Changing a minibinder against an EVE domain-containing protein

The binder covers a surface made of loops, strand residues and a helical stretch on an EVE domain-containing protein from Actinomycetota. Lysines and arginines lie there among aromatic rings, prolines and a polar asparagine-histidine pair.

Target sequence: MTRTWVLVASRDHARRGLAEGFVMANHGKRAPVARMSVGDRVLIYSPTTTYPKGEPLRAITFAGEVTGEGPEPSTVIEGGWRRAAALREVEPIPLAEVKDHLPTSRIRFGFFELPDDDAAAIWRLLPS

Starting binder, 67 residues in four helices: QELTDEEIYEIYRNDPIYIALREAIEEGDPEVSEEERELYRRTEELFREDPREGFRVHLRLIDLLSQ

The two are predicted to dock like this:
Amino acid sequence: MTRTWVLVASRDHARRGLAEGFVMANHGKRAPVARMSVGDRVLIYSPTTTYPKGEPLRAITFAGEVTGEGPEPSTVIEGGWRRAAALREVEPIPLAEVKDHLPTSRIRFGFFELPDDDAAAIWRLLPS
Amino acid sequence: QELTDEEIYEIYRNDPIYIALREAIEEGDPEVSEEERELYRRTEELFREDPREGFRVHLRLIDLLSQ
């Protein structure tokens, strides 16, 4: 059963993941990316355009698919972990447009699974 | 190279997880724990007075939120 994960990252950090073919969660914690399986979907929610300095964005900015078999050492954070994934950047979908399907309190955990119905609803909003 | 106080402030106030917590607190979300609210309050108070201690409290908050 394919799962859908929401990960929280600034847009500029997620762009690095697109360029280098990976995702990271919770400042490089291993456990979040270890829970993923090949073929799982990912959505990246970006509170800001850049980190540590930037502007509010509060939007889904990337969608993708996990491609790596397991966690691997990060190239961004020493001692951190990443997961190989193929991302695409999307026209930002404001949080206000998806709040019925994206539980905003869960965003503070930096990583969480979406129920299938919520994931499908959000996925239909993505440009192809 | 050692971070300046300004750089420390920008790091924690713009942390995506910290931003999401602030927004949940401002919305009055009942699922935010008292420990999360206390650590957030302490971080906000410490920023102006002792940014390095504020950063340590912020790291504990992020660790609490990270599963």

Binder helix 1 meets the target's Y51 to K53 loop, helix 2 lies across target P47 and R108, and helix 4 reaches target N26 and K29. Every structure and shift in binding here is computed, not measured. Each mutant is built on the baseline, the best binder so far.

The first mutant carries L21M, D29V and E36S. Binder L21 and E36 both rest against target R108, E36 with a salt bridge, while loop residue D29 grazes target S105. In this model, the changes appear to leave the binder worse at binding. No reliable pose emerges, but serine cannot pair charges with R108, which may contribute.

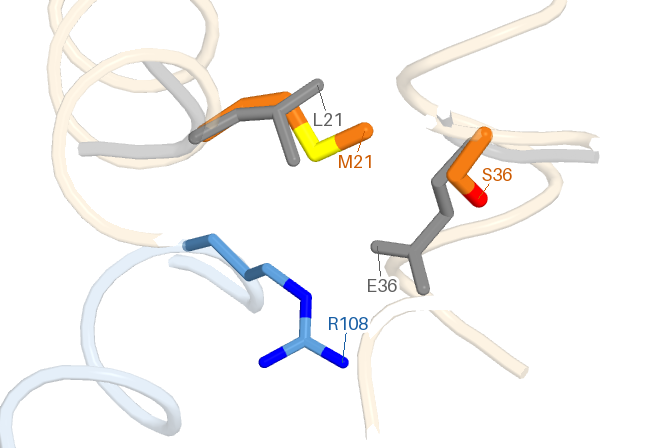
E36S and L21M near target R108, overlaid on the earlier pose, with old side chains gray, new ones orange and target residues blue. Throughout, dashed lines are the polar contacts of just the one model drawn; only those that persist from model to model count as bonds in the text.

Next come E10D, P16A and I17A. E10 touches target K53; on helix 2, P16 sits against target A9, P47 and Y51, and I17 against target R108 and G110. With these changes, the binder is expected to bind less strongly. Its placement is uncertain, though the alanines plausibly leave too little side chain to fill the interface.

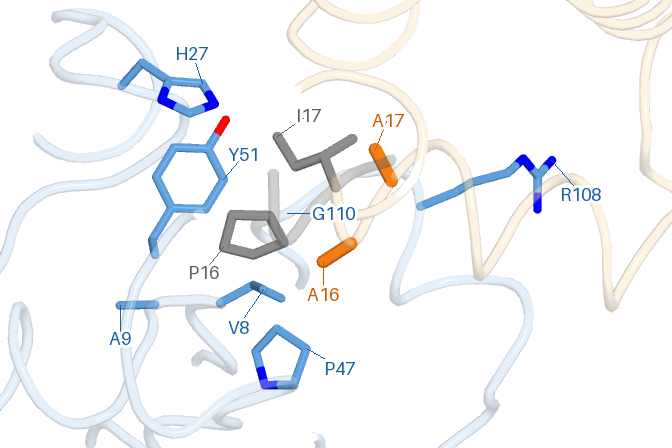
P16A and I17A among target A9, P47, Y51, R108 and G110.

N14V is paired with Q67W. N14, on helix 1, lies against target P52 and hydrogen bonds to its backbone; terminal Q67 skims target N26, A31 and R35. For the complex, this mutant is predicted to reduce affinity. Without a dependable pose, valine's inability to make that bond and tryptophan's bulk both remain possible causes.

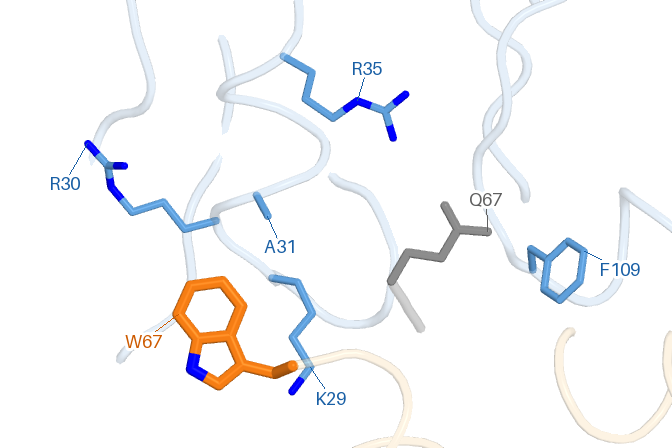
Q67W overlaid on the earlier pose, near target K29, A31 and R35.

E23L, D29G and V32I alter a helix 2 glutamate salt-bridged to target R58 and loop residues that brush target S105 and R108. Following these changes, the target is expected to be bound worse than by the baseline. The new contacts are unresolved; leaving R58 without its acidic partner is one likely cost.

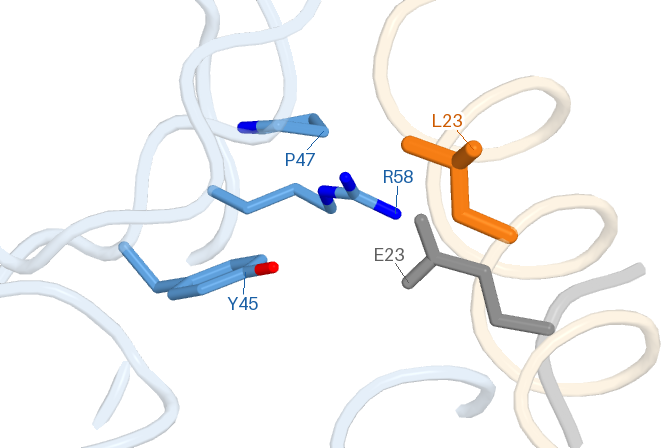
E23L beside target Y45, P47 and R58.

I11L comes with S66T. I11, on helix 1, touches target P52 and makes a backbone hydrogen bond to target Y51; S66, on helix 4, lies against target N26 and K29. Versus the baseline, this mutant is predicted to bind far better. L11 keeps the old contacts and adds packing against Y51, while T66 stays against N26 and hydrogen bonds to K29. Binder I17 shifts from target G110 to V8. Both changes seem to refine the fit while preserving the chemistry, though their shares cannot be separated. Both enter the baseline.

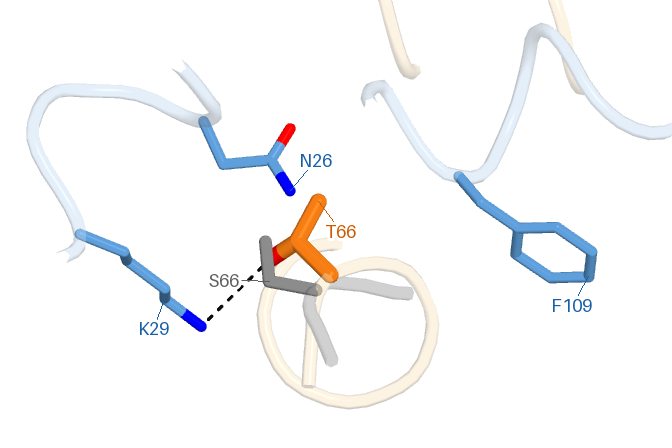
S66T with target N26, K29 and F109.

L11W, D29H and L65H follow. L11 sits against target Y51 and P52, D29 lightly meets target S105, and L65 on helix 4 leans on target R108 and F109. The prediction is a large regression from the baseline. No pose is trustworthy, but tryptophan may crowd the target loop, and histidine may be too polar to replace leucine.

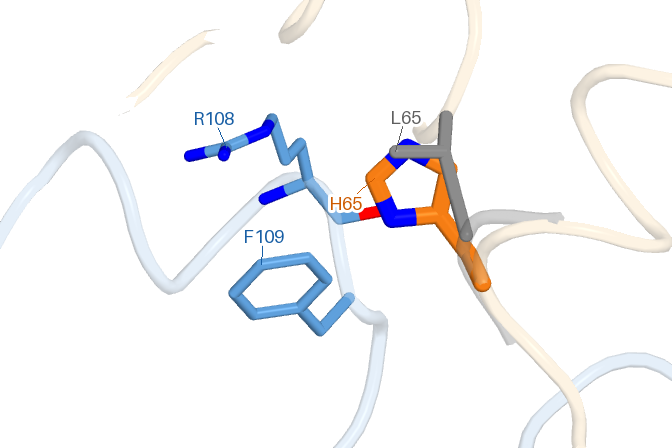
L65H overlaid on the earlier pose, beside target R108 and F109.

The next mutant combines E10D, I17N and H58Y. E10 forms a salt bridge with target K53, I17 contacts target V8 and R108, and H58 on helix 4 has no lasting target contact. In this model, the binder appears far better at binding. N17 hydrogen bonds to target N26, H27 and the R108 backbone, D10 keeps the salt bridge, and Y58 just reaches H27. Binder I19 and T66 gain packing against target P47 and K29 respectively, while binder D63 loses its salt bridge to K29. Asparagine satisfying polar groups that isoleucine cannot is an attractive explanation, but it is not tested alone. All three changes are kept.

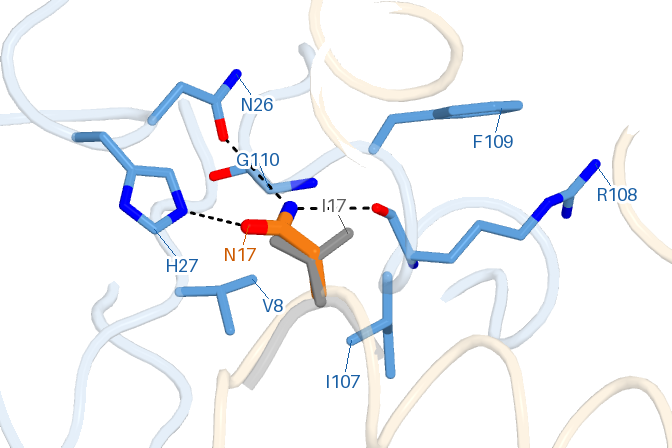
I17N among target V8, N26, H27 and R108.

N17M, E36Y and I62M replace that hydrogen-bonding asparagine, the helix 3 partner of target R108, and a helix 4 residue grazing target H27. So changed, the binder is expected to bind far less strongly. The complex is poorly defined, but methionine cannot reproduce the amide's hydrogen bonds, nor tyrosine the salt bridge, and either could matter.

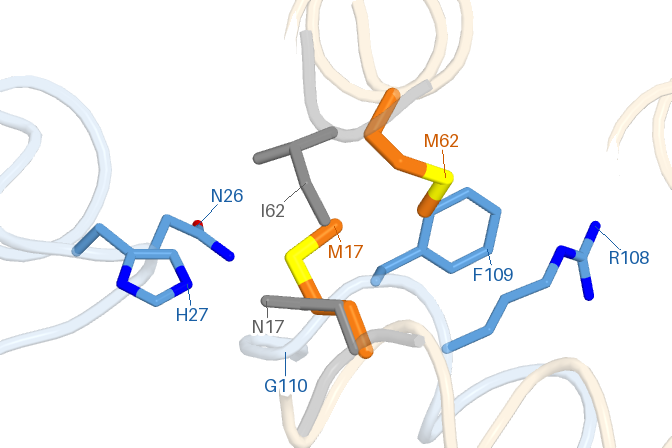
N17M and I62M near target N26, H27, R108 and F109.

E31I is tried with I62D. Loop residue E31 hydrogen bonds to target S105 and has a backbone hydrogen bond with target R108; I62 is at the fringe of target H27. For the complex, the computed effect is a large loss of affinity. I31 only skims its partners, and D62 remains marginal. Binder N17 gains packing against R108 but loses its bond to H27. The lost hydrogen bonds probably loosen both the loop and helix 2.

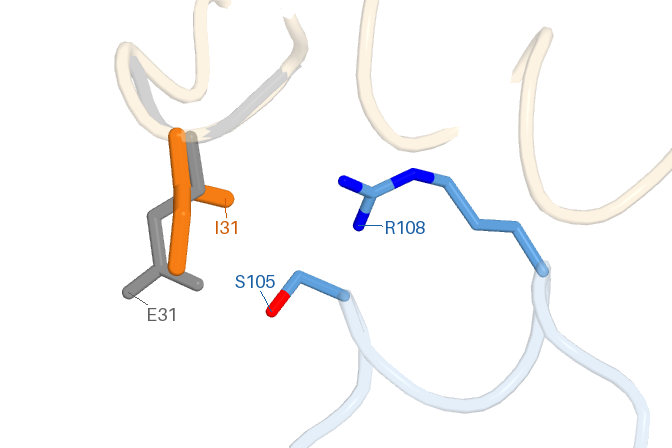
E31I beside target S105 and R108.

D29L, E36Y and L65F all face the target's helical stretch, where D29 brushes target S105, E36 pairs with target R108, and L65 covers target R108 and F109. Following these changes, predicted binding is far worse than the baseline's. No clear arrangement is found; two added rings and a missing negative charge may suit R108 poorly.

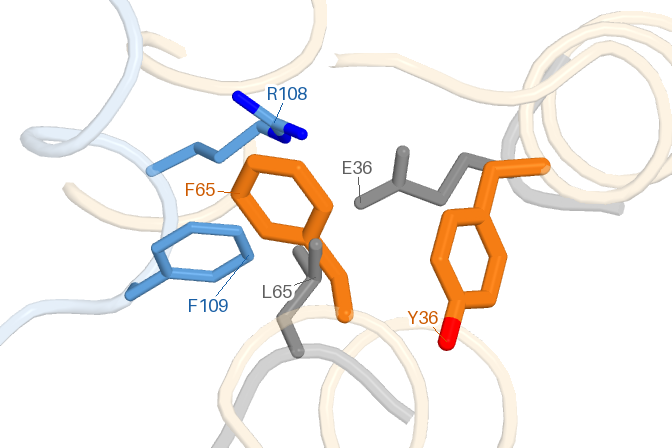
L65F and E36Y overlaid on the earlier pose, with target R108 and F109.

L11I, P16D and L65V change three packing residues: L11 against target Y51 and P52, P16 against target P47 and Y51, and L65 against target R108 and F109. Versus the baseline, modelled binding is far worse. The binder cannot be placed reliably. Aspartate would bring charge to a nonpolar patch, and the other changes may also weaken packing.

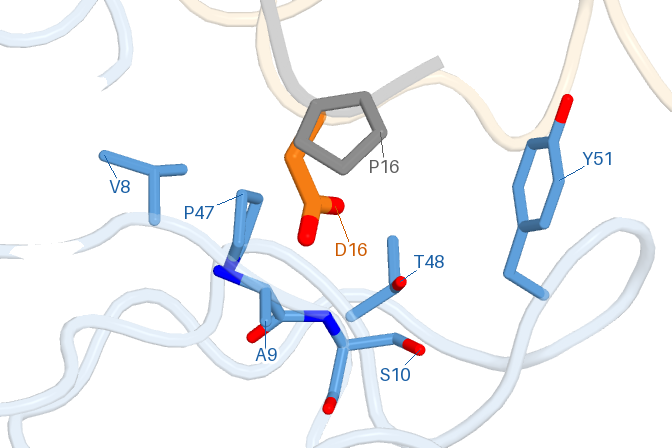
P16D overlaid on the earlier pose, among target V8, A9, P47 and Y51.

N14F, N17Y and Y58N come next. N14 contacts target Y51 and P52, N17 bonds to target N26, H27 and R108, and Y58 grazes target H27. This is computed as a large step back from the baseline. The geometry stays unsettled, though aromatic rings may be too big for the spaces the asparagines occupy.

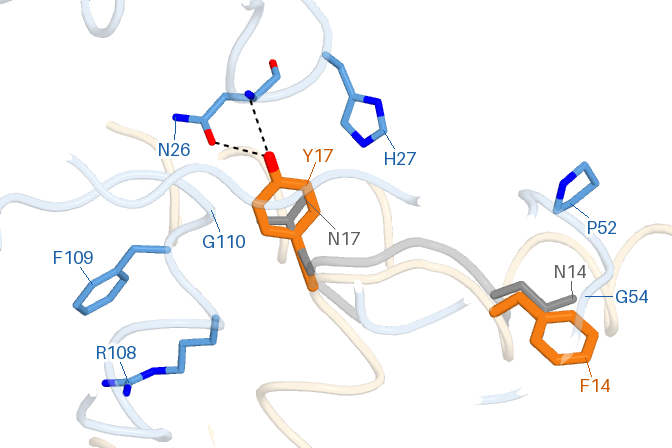
N17Y and N14F with target N26, H27, P52 and R108.

I19F, E23Y and V32T affect helix 2 and the following loop. I19 rests on target P47, E23 pairs with target R58, and V32 skims target R108. In this model, the mutant appears far worse at binding. It has no convincing pose; added bulk and the missing negative charge beside R58 are both plausible causes.

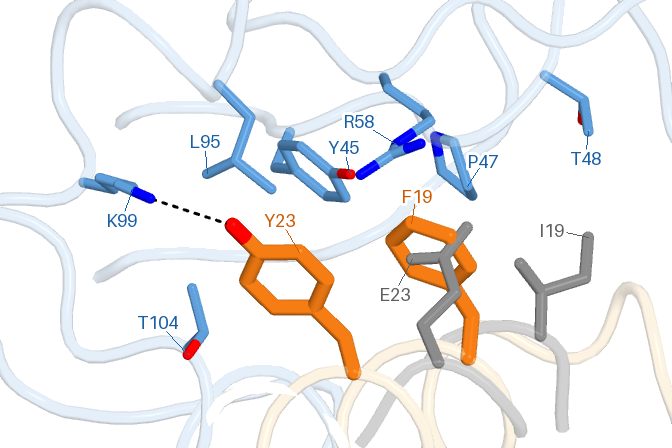
E23Y and I19F near target Y45, P47, R58 and K99.

L11W, D29Y and V32W put aromatics in place of the leucine against target Y51 and P52 and the loop residues bordering target S105 and R108. With them, the binder is predicted to bind far less strongly. New contacts cannot be assigned. Crowding would fit both mutants containing L11W, although neither isolates it.

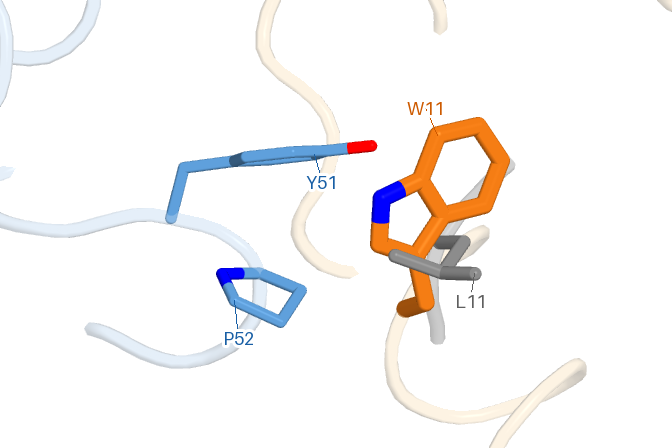
L11W overlaid on the earlier pose, beside target Y51 and P52.

P16M and N17Q lengthen neighbours on helix 2: the proline against target P47 and Y51, and the asparagine bonded to target N26, H27 and R108. For the complex, the pair is predicted to reduce affinity sharply. M16 touches target V8, P47, T48 and Y51. Q17 lies along target R108 to G110 and bonds to the backbone there, leaving N26 and H27. Binder N14 and I19 lose packing against Y51 and P47 respectively, while binder D29 gains a bond to target S105. Glutamine may overreach the polar site, and proline's rigidity may be missed.

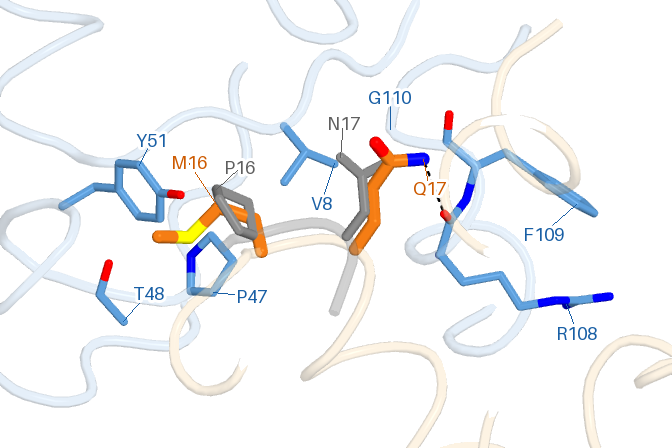
N17Q and P16M among target V8, P47, Y51, R108 and F109.

E31A and T66M replace the loop glutamate bonded to target S105 and R108 and the threonine against target N26 and K29. Following them, the target is expected to be bound worse than by the baseline. A31 retains the backbone bond to R108 but loses S105. M66 keeps its packing and reaches target H27, which no longer bonds to binder N17. The extra packing seems not to repay the lost hydrogen bonds.

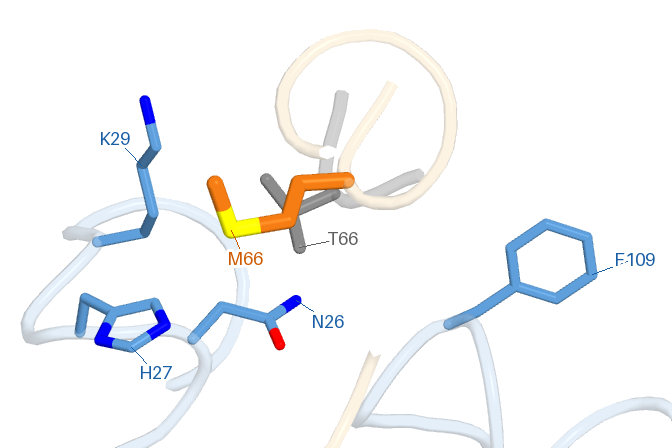
T66M with target N26, H27, K29 and F109.

N14G is combined with R42E and E53A. N14 lies against target Y51 and P52 and bonds to the P52 backbone; R42 and E53, on helices 3 and 4, have no persistent target contact. Versus the baseline, the mutant is predicted to bind better. G14 only grazes the target loop, and E42 and A53 remain unengaged. Binder D29 takes over from E31 in bonding to target S105, while binder D10 loses its salt bridge to target K53 and binder I19 its packing against target P47. These contacts do not explain the gain. All three changes join the baseline.

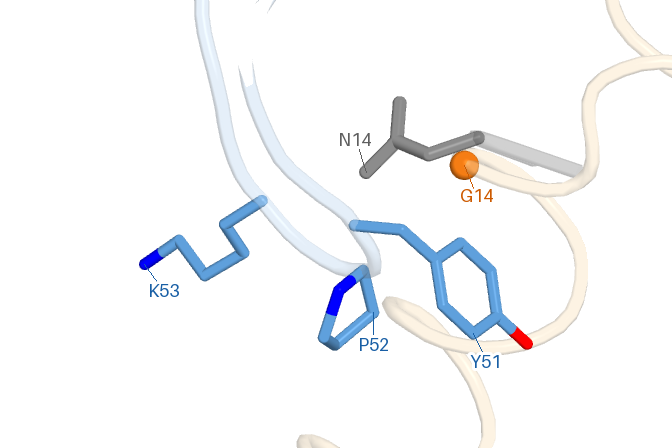
N14G beside target Y51, P52 and K53.

Q1H and E27A alter the binder's first residue and a helix 2 glutamate. Neither holds a target contact in the baseline, although E27 pairs with target K99 in the starting design. The prediction is essentially no change. Neither new residue engages the target, which probably explains the result, and the baseline stays.

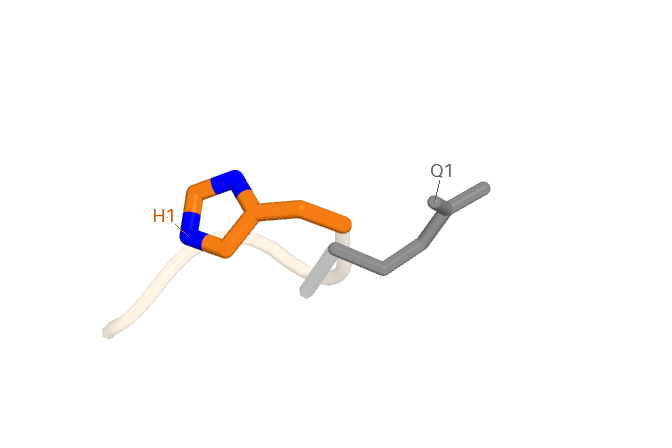
Q1H, with no target residue near enough to draw.

Q1H is also tried with D5G and R13E on helix 1, all at positions without stable target contacts. In this model, they appear to leave the binder worse at binding. The new residues make no steady contacts either, and the bond to target S105 passes from binder D29 back to E31. Contacts offer little explanation, though glycine might destabilize the helix.

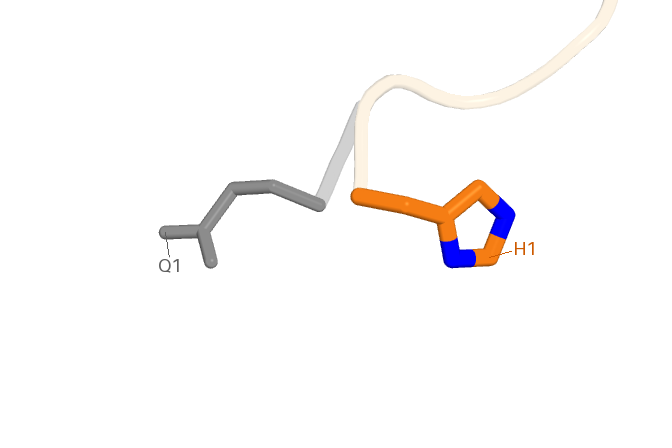
Q1H in this mutant, with no target residue within drawing range.

The best design carries E10D, I11L, N14G, I17N, R42E, E53A, H58Y and S66T. It is predicted to bind far better than the start, with a confidently modelled interface.

Final binder: QELTDEEIYDLYRGDPNYIALREAIEEGDPEVSEEERELYRETEELFREDPRAGFRVYLRLIDLLTQ

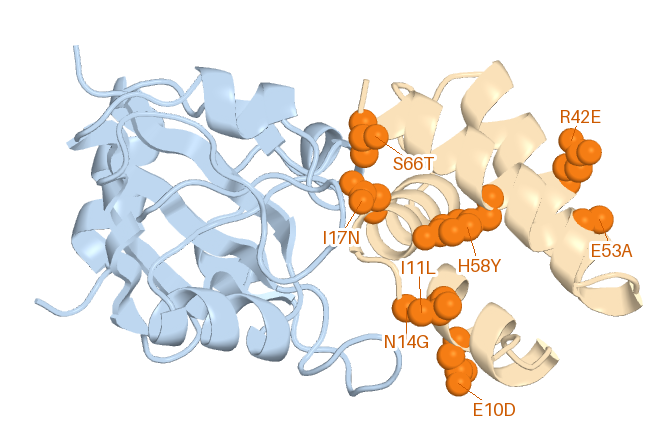
The whole final complex, target pale blue and binder pale orange, with side chains that differ from the start as orange spheres.

Against this target, the predictions favor a short polar side chain at binder position 17, where asparagine links target N26, H27 and the R108 backbone, supported by binder D15 bonding to H27. They favor compact nonpolar residues, binder L11 and P16, against the rings of target P47, Y51 and P52, and threonine at position 66 against target N26 and K29. Target R108 is best surrounded by modest aliphatic groups, binder A20, L21 and L65, with a salt bridge from E36 and a backbone bond from E31. The favored designs also keep binder E23 opposite target R58, and an acidic loop residue, D29 or E31, bonded to target S105.

Because the changes come in groups, each preference is an inference. Taken together, the predictions argue against aromatics at these closely fitted positions, charge at position 16, longer side chains at position 17, and removing the acids that face the target's arginines.